How can a binder grip a surface that is both acidic and greasy? The site on this bacterial DUF2442 domain-containing protein mixes aspartates, which are costly to bury without polar partners, with hydrophobic side chains that favor being covered. The binder is a nanobody, numbered sequentially along its chain rather than by an antibody scheme, and the target is numbered likewise. All structures and outcomes here are computed predictions, not measurements.

Target sequence: MIRRIQKFEALPELQLFVRFDDGKAVVYDVLDDVRDIPSYAPLETVPGLFAQVQLDQSRTCVFWNEDIDLPSDVIYDFGREVSDSTTSIES

Starting nanobody, the first working design: QVQLQESGGGLVQAGGSLRLSCAASGNTSGIIALGWYRQAPGKEREFVAAIKRNGSTKYADSVKGRFTISRDNAKNTVYLQMNSLKPEDTAVYYCASSGGIYWGQGTQVTVSS

Computed backbone of the complex, before any changes:
């Protein structure tokens, strides 16, 4: 259930890297949500907005503004699991 | 606001099947995923399955191969097809939105041996 975010980073092409308190790390593709959620459209159309992602006080949600947020459970459940974020990437 | 309404629970013999429905109403435009959770008496609520608008699914290991989540976007309804039911599947089943913001009131599933 409650999935607390330890670390996160905006990546190119509307992707998020997220590591959770339990050690799971994922890359989550926000572009799919931009296509499905009309209120997300500014993430693609407003220069620089995506990079301004913030973490809420409970660490259970990232947000860009009052209209655009992304719950940690979605990132956890539907992100592509990756190695520890501090590990060098082999191709 | 969003309202979630579960239906389809009941009593079934072990090995049987049930299909749960979760109808979402209200301003659902911001909901990324809907899912099912369950809580047996004296136990913590546990994740069962979830589905995104785009059809991507996630299942708990304990239900993989037996349960199937699906979505009818035109009806704003999510379904949980439960096959090969076991007594340990007995619980109140809740529909919930991503982020845990909206929850249904629950539907009882009882699997008798």
């Amino acid at each position: 259930m409650i999935r607390r975010i330890q670390k996160f980073e905006a990546l190119p092409e509307l992707q998020l890297f997220v590591r959770f308190d339990d050690g799971k790390a994922v890359v989550y593709d926000v572009l799919d949500d931009v296509r499905d959620i009309p209120s997300y459209a500014p993430l693609e159309t407003v220069p620089g907005l995506f990079a301004q992602v913030q973490l809420d006080q409970s660490r259970t949600c990232v947000f860009w503004n009052e209209d655009i947020d992304l719950p940690s459970d979605v990132i956890y459940d539907f992100g592509r699991e990756v190695s520890d974020s501090t590990t060098s990437i082999e191709s | 606001q969003v309202q979630l309404q579960e239906s389809g629970g009941g009593l079934v013999q072990a090995g049987g099947s049930l299909r749960l429905s979760c109808a979402a109403s209200g301003n659902t435009s911001g909901i990324i995923a809907l899912g099912w959770y369950r809580q047996a008496p004296g136990k913590e609520r546990e994740f069962v399955a979830a589905i995104k608008r785009n059809g991507s699914t996630k299942y708990a290991d304990s239900v993989k191969g037996r349960f199937t989540i699906s979505r009818d976007n035109a009806k704003n309804t999510v379904y949980l097809q439960m096959n090969s039911l076991k007594p340990e599947d007995t619980a109140v089943y809740y529909c919930a939105s991503s982020g845990g913001i909206y929850w249904g009131q629950g539907t009882q599933v009882t699997v008798s041996s």

What happens with A50W+I51F+G99D? In the binder's CDR2, Ala50 rests against target Phe78 and Ile51 grazes it, while the backbone of CDR3 Gly99 hydrogen-bonds to target Asp73. Predicted binding is greatly reduced. No reliable bound arrangement emerges; crowding at Phe78 or a new acid beside Asp73 could be responsible.

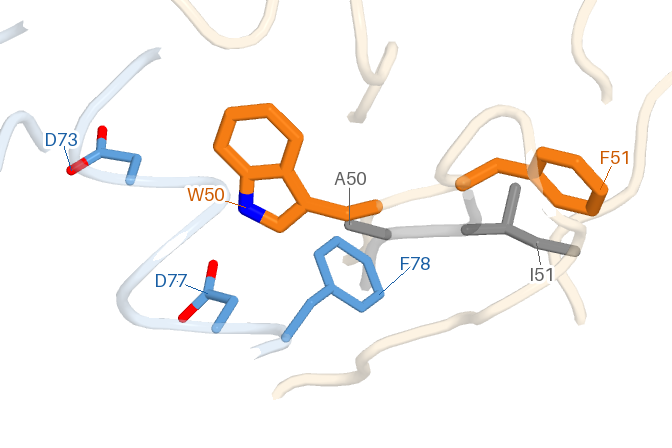
A50W and I51F near target Asp73, Asp77 and Phe78, with old side chains gray, new ones orange and target residues blue. Here and below, any dashes link polar atoms that lie close in one sampled model; the description keeps to bonds found in a majority of the models.

How does S98N fare? Binder Ser98, in CDR3, lightly touches target Pro71, Asp73 and Val74. The design scores far below the working design. Asparagine keeps only the faint Pro71 contact. Such small losses hardly explain the drop, but the loop may need a small residue here.

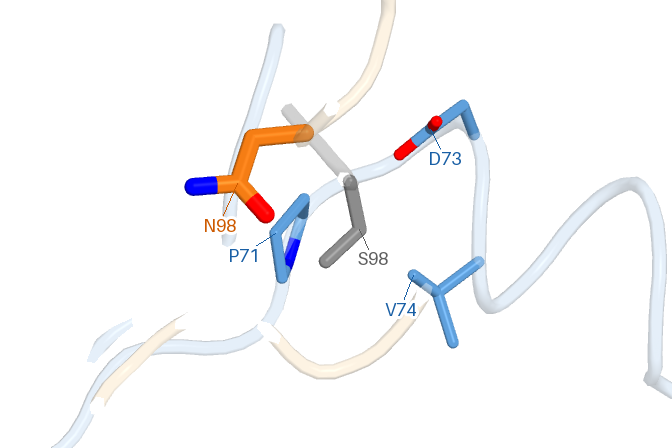
S98N with target Pro71, Asp73 and Val74.

What about G100N, where the CDR3 glycine only brushes target Asp73? Predicted binding is essentially unchanged. Asparagine brushes the same residue, suggesting that this position accepts a side chain but gains nothing from this one.

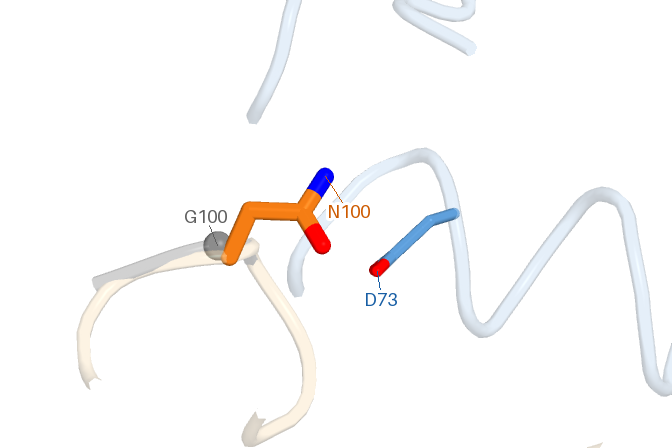
G100N beside target Asp73.

What follows from I51V+K52N+S56Y in CDR2? Binder Lys52 forms a salt bridge with target Asp33, hydrogen-bonds to Tyr28 and lies against Phe78, which Ser56 also contacts and Ile51 grazes. The combination is expected to hurt badly. The nanobody can no longer be placed with confidence. Losing the lysine's charge and reach is a plausible cause, though the other substitutions may contribute.

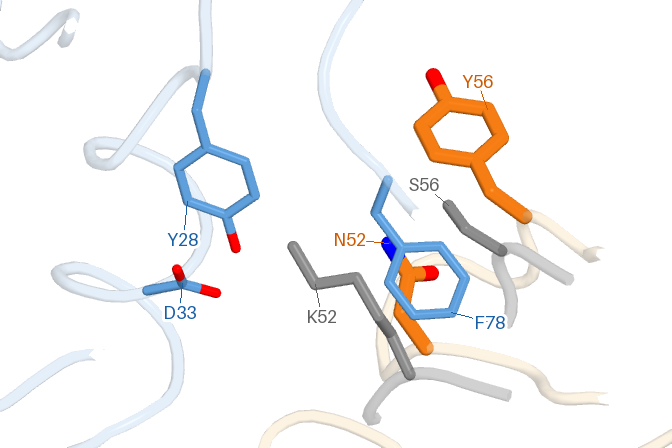
K52N and S56Y with target Tyr28, Asp33 and Phe78.

Does S29H matter? This CDR1 serine skims target Ile37 and Pro38. The design scores about level with the working design. Histidine skims only Ile37, so the position probably lies too far out to matter much.

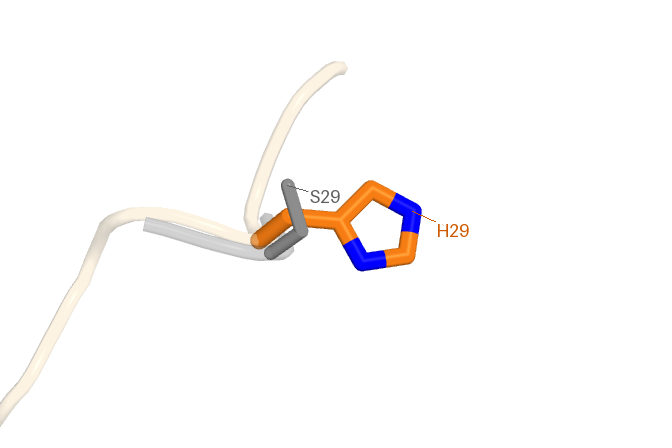
S29H, with no target residue near enough to be drawn.

What does G30V+A50G do? Gly30 in CDR1 grazes target Ile37, and Ala50 in CDR2 sits against target Phe78. Predicted binding is reduced. Valine finds no lasting partner, and glycine, lacking alanine's methyl group, scarcely reaches the ring. Either change could account for the loss.

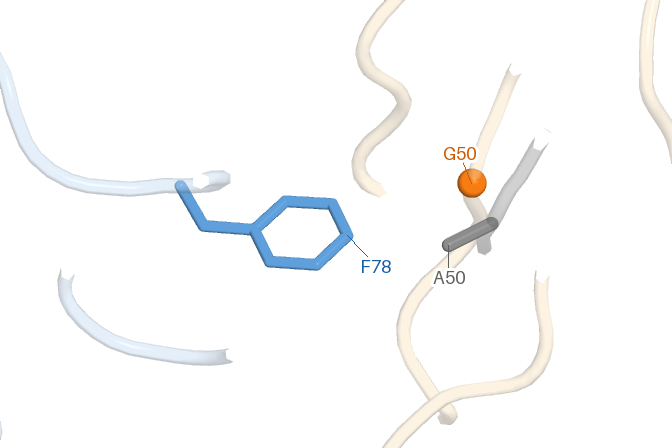
A50G beside target Phe78.

How does A33L compare, given that this CDR1 alanine only just reaches target Phe78? It scores far below the working design. Leucine does press against target Val74 and Phe78, but binder Lys58 loses its contact with target Asp77. The larger side chain may wedge the surfaces apart.

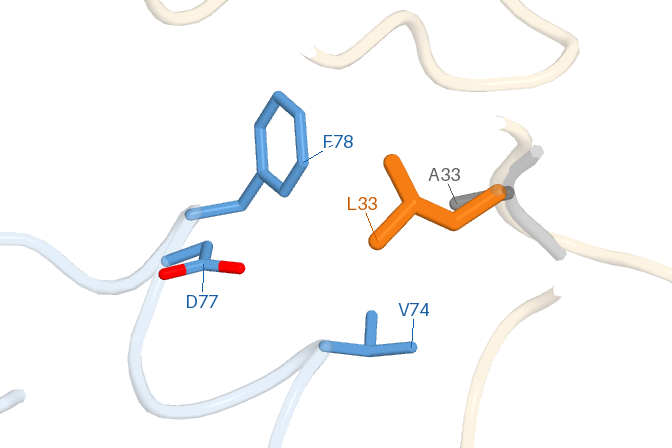
A33L with target Val74, Asp77 and Phe78.

And A33T, replacing the same lightly touching alanine? Predicted binding stays about the same. Threonine also meets target Val74 and Phe78, without dislodging binder Lys58. Since both replacements reach the same partners, size probably separates them: the space seems to admit threonine but not leucine.

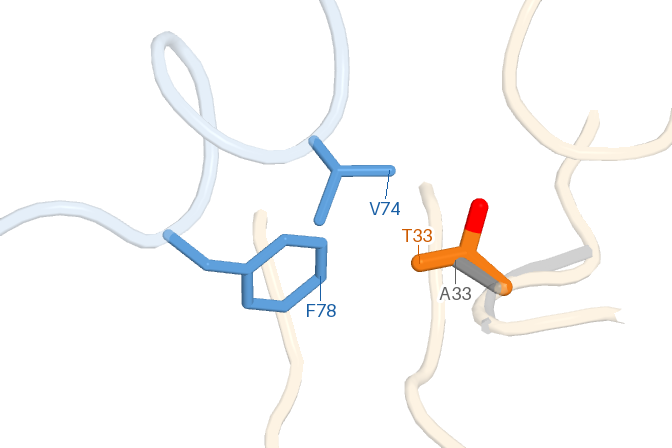
A33T with target Val74 and Phe78.

What is the effect of I51W, whose CDR2 isoleucine has only glancing contact with target Phe78? It is expected to make little difference. Tryptophan engages the ring no better, perhaps because this side chain faces away. Binder Arg53 gains a hydrogen bond to the backbone of target Asp36, without evident benefit.

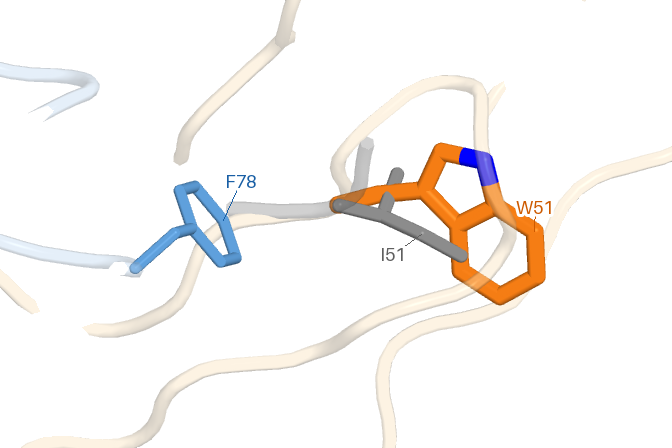
I51W near target Phe78.

What does G30R bring to CDR1, where glycine merely grazes target Ile37? Predicted binding is improved, and this becomes the working design. Arginine lies along target Asp67, hydrogen-bonds to its backbone and forms a salt bridge with Asp69. Its length and positive charge likely let it use an acidic patch beyond glycine's reach.

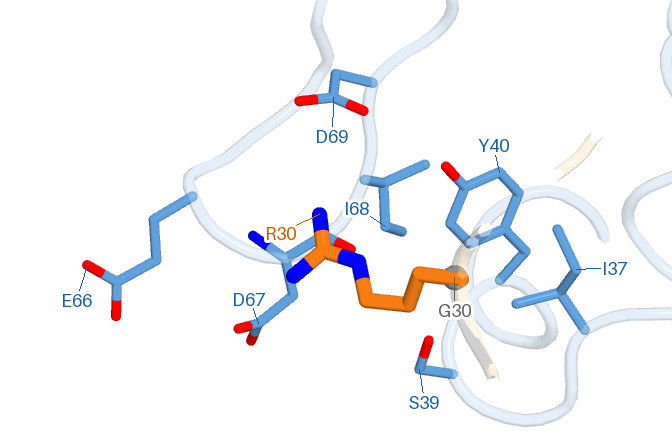
G30R with target residues including Ile37, Glu66, Asp67 and Asp69.

With Arg30 in place, how does A50D+T57I fare? In CDR2, Ala50 contacts target Phe78 and Thr57 brushes it. The pair is expected to hurt severely. Both Phe78 contacts persist, but the new aspartate sits close to target Asp77. Repulsion between the acids is a likely cause, although isoleucine may share the blame.

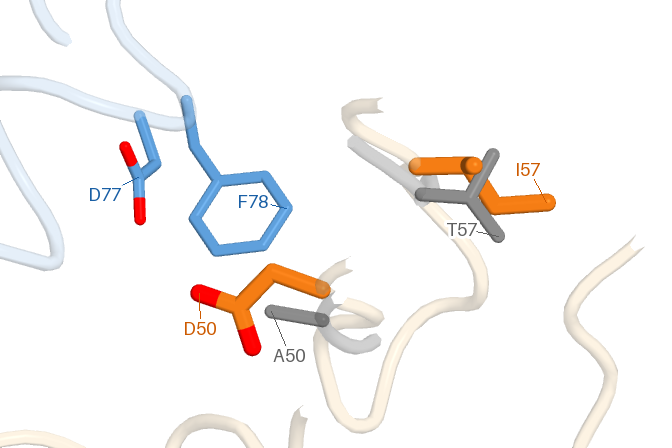
A50D and T57I with target Asp77 and Phe78.

What about T57A, which trims the threonine at the edge of target Phe78? Predicted binding is practically unchanged. Alanine keeps the same faint contact, so threonine's hydroxyl appears dispensable.

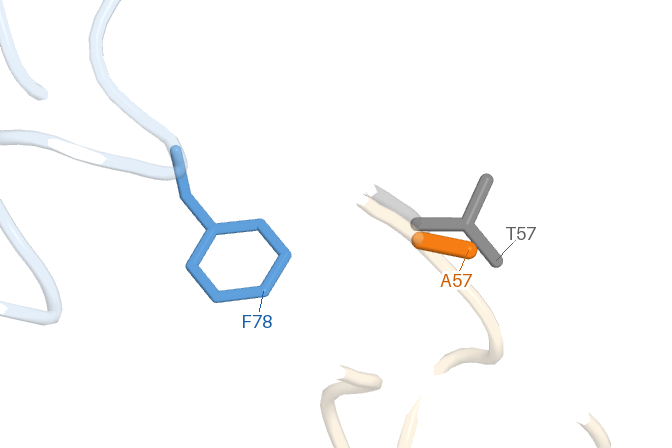
T57A near target Phe78.

How does I51W+T57M turn out, when both original CDR2 residues only skim target Phe78? It scores far below the working design. Both replacements still skim the ring, and binder Arg53 again hydrogen-bonds to the backbone of target Asp36, so the contacts offer no explanation. I51W alone was neutral before Arg30 arrived, which casts suspicion on methionine or the combination.

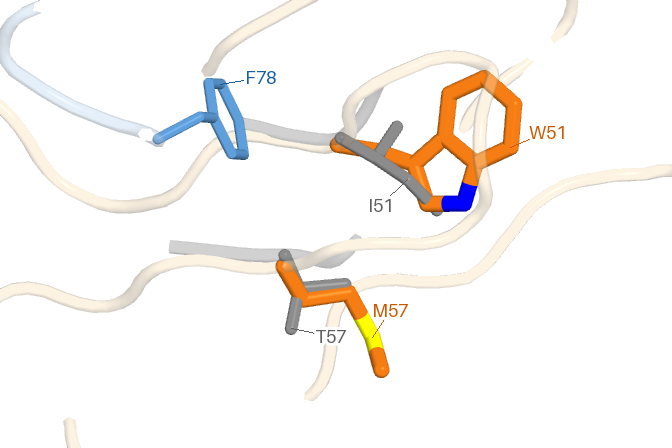
I51W and T57M near target Phe78.

What comes of I32V+G100F? Ile32 in CDR1 nestles against target Ile37 and Val74, while Gly100 in CDR3 brushes target Asp73. The pair is expected to help, and it joins the working design. Valine keeps both partners and adds Leu70, and phenylalanine covers target Met1, Ile2 and Asp73. Binder framework residues Tyr37, Arg45 and Trp103 also meet Met1, while binder Ala33 loses contact with Phe78. Broader hydrophobic burial probably explains the gain, but neither substitution can be credited alone.

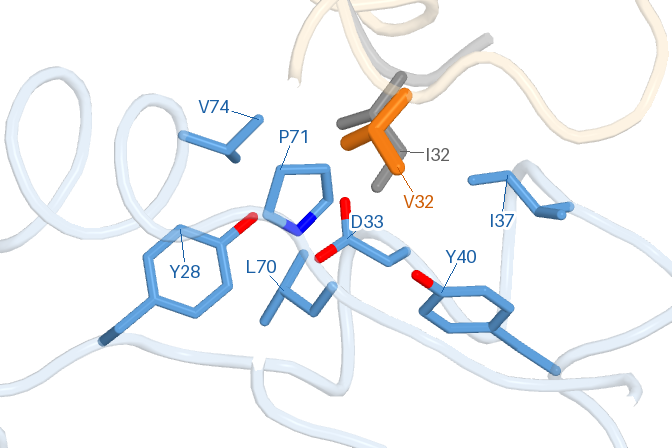
I32V with target residues including Ile37, Leu70 and Val74.

What happens with K52I+S56L+S98I? Binder Lys52 engages target Tyr28, Asp33 and Phe78, Ser56 adjoins Phe78, and Ser98 lightly touches Pro71, Asp73 and Val74. Predicted binding falls sharply. No dependable complex is modelled. Isoleucine cannot supply the lysine's salt bridge or hydrogen bond, and enlarging either serine may add crowding.

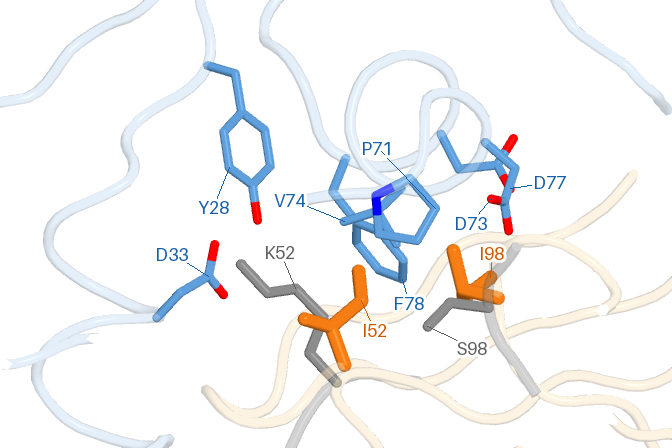
K52I and S98I laid onto the earlier design's pose, with target residues including Tyr28, Asp33, Asp73 and Phe78.

How does A50S+T57A+I101L compare? In CDR2, Ala50 contacts target Phe78 and Thr57 grazes it, while Ile101 in CDR3 has no consistent target partner. The design scores above the working design and replaces it. The three positions touch the target much as before, and the framework contacts with target Met1 disappear, so contacts do not explain the gain. T57A was neutral earlier, hinting at a subtle effect of serine, leucine or the combination.

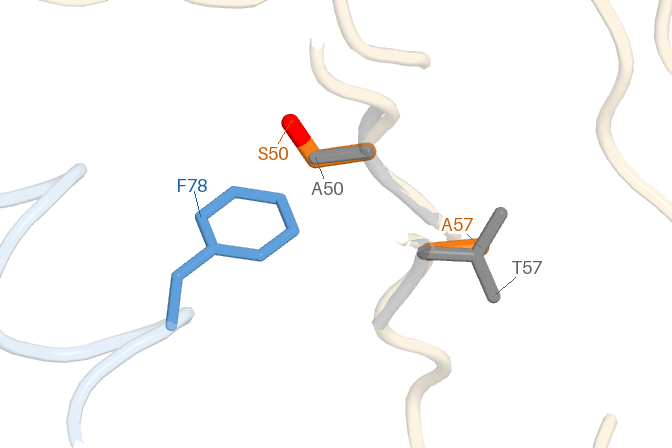
A50S and T57A beside target Phe78.

What does I31M+A57E+S98K do? All three binder residues make light contact: Ile31 in CDR1 with target Ile37, Ala57 with Phe78, and Ser98 with Pro71, Asp73 and Val74. Predicted binding is greatly reduced. Lysine forms salt bridges with target Asp73 and Asp77 and meets Val74, but methionine has no stable partner and glutamate only grazes Phe78. Binder Phe100 loses target Asp73, and binder Arg53 shifts from target Asp36 to Ile37. The lysine may displace its neighbors, or the added acid may be unwelcome; new salt bridges do not guarantee a predicted gain.

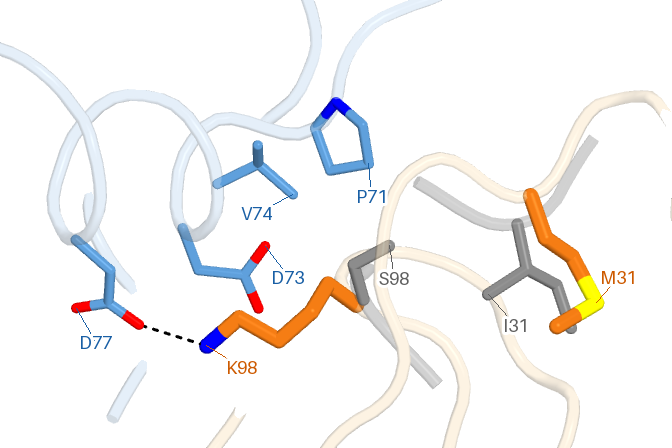
S98K and I31M with target Pro71, Asp73, Val74 and Asp77.

The best design overall carries G30R+I32V+A50S+T57A+G100F+I101L. It scores far above the starting nanobody, and its interface is predicted with confidence.

Final sequence: QVQLQESGGGLVQAGGSLRLSCAASGNTSRIVALGWYRQAPGKEREFVASIKRNGSAKYADSVKGRFTISRDNAKNTVYLQMNSLKPEDTAVYYCASSGFLYWGQGTQVTVSS

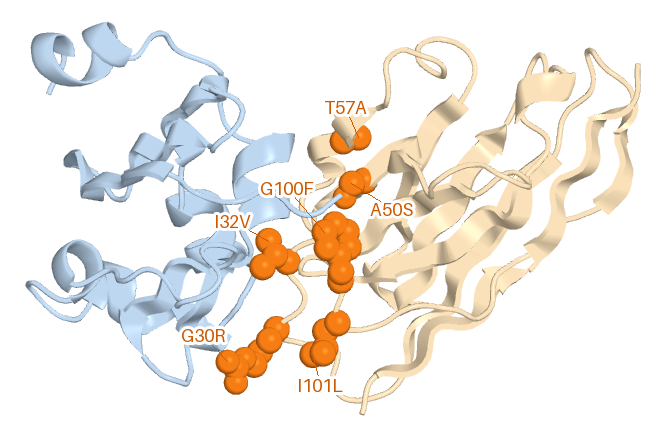
The final complex, with the target pale blue, the binder pale orange and side chains that differ from the start shown as orange spheres.

What, then, does this target want? The predictions favor long, positive side chains at selected acidic spots. Binder Arg30, the only substitution to help on its own, ends up hydrogen-bonded to the backbone of target Glu66 and Asp67, although its Asp69 salt bridge is absent from the final model. Lys52 ties together target Tyr28, Asp33 and Phe78, and both combinations that removed it lost a reliable pose. Binder Arg53 rests on target Asp36, and Lys58 on Asp77 and Phe78 despite the like charge of target Lys24 nearby.

For the greasy patches, the predictions favor a compact hydrophobic residue at 32 against target Ile37, Leu70 and Val74, together with an aromatic at 100 over Met1 and Ile2. Small residues at 33, 50 and 56 appear to suit the space around target Phe78, and Gly99 supplies a backbone hydrogen bond to Asp73.

The clearest things to avoid are leucine at 33 and asparagine at 98, where every replacement of serine came with a large predicted loss. Acids at 50, 57 or 99 and larger residues at 50, 56 or 57 also look unfavorable, though they were tried only in combinations.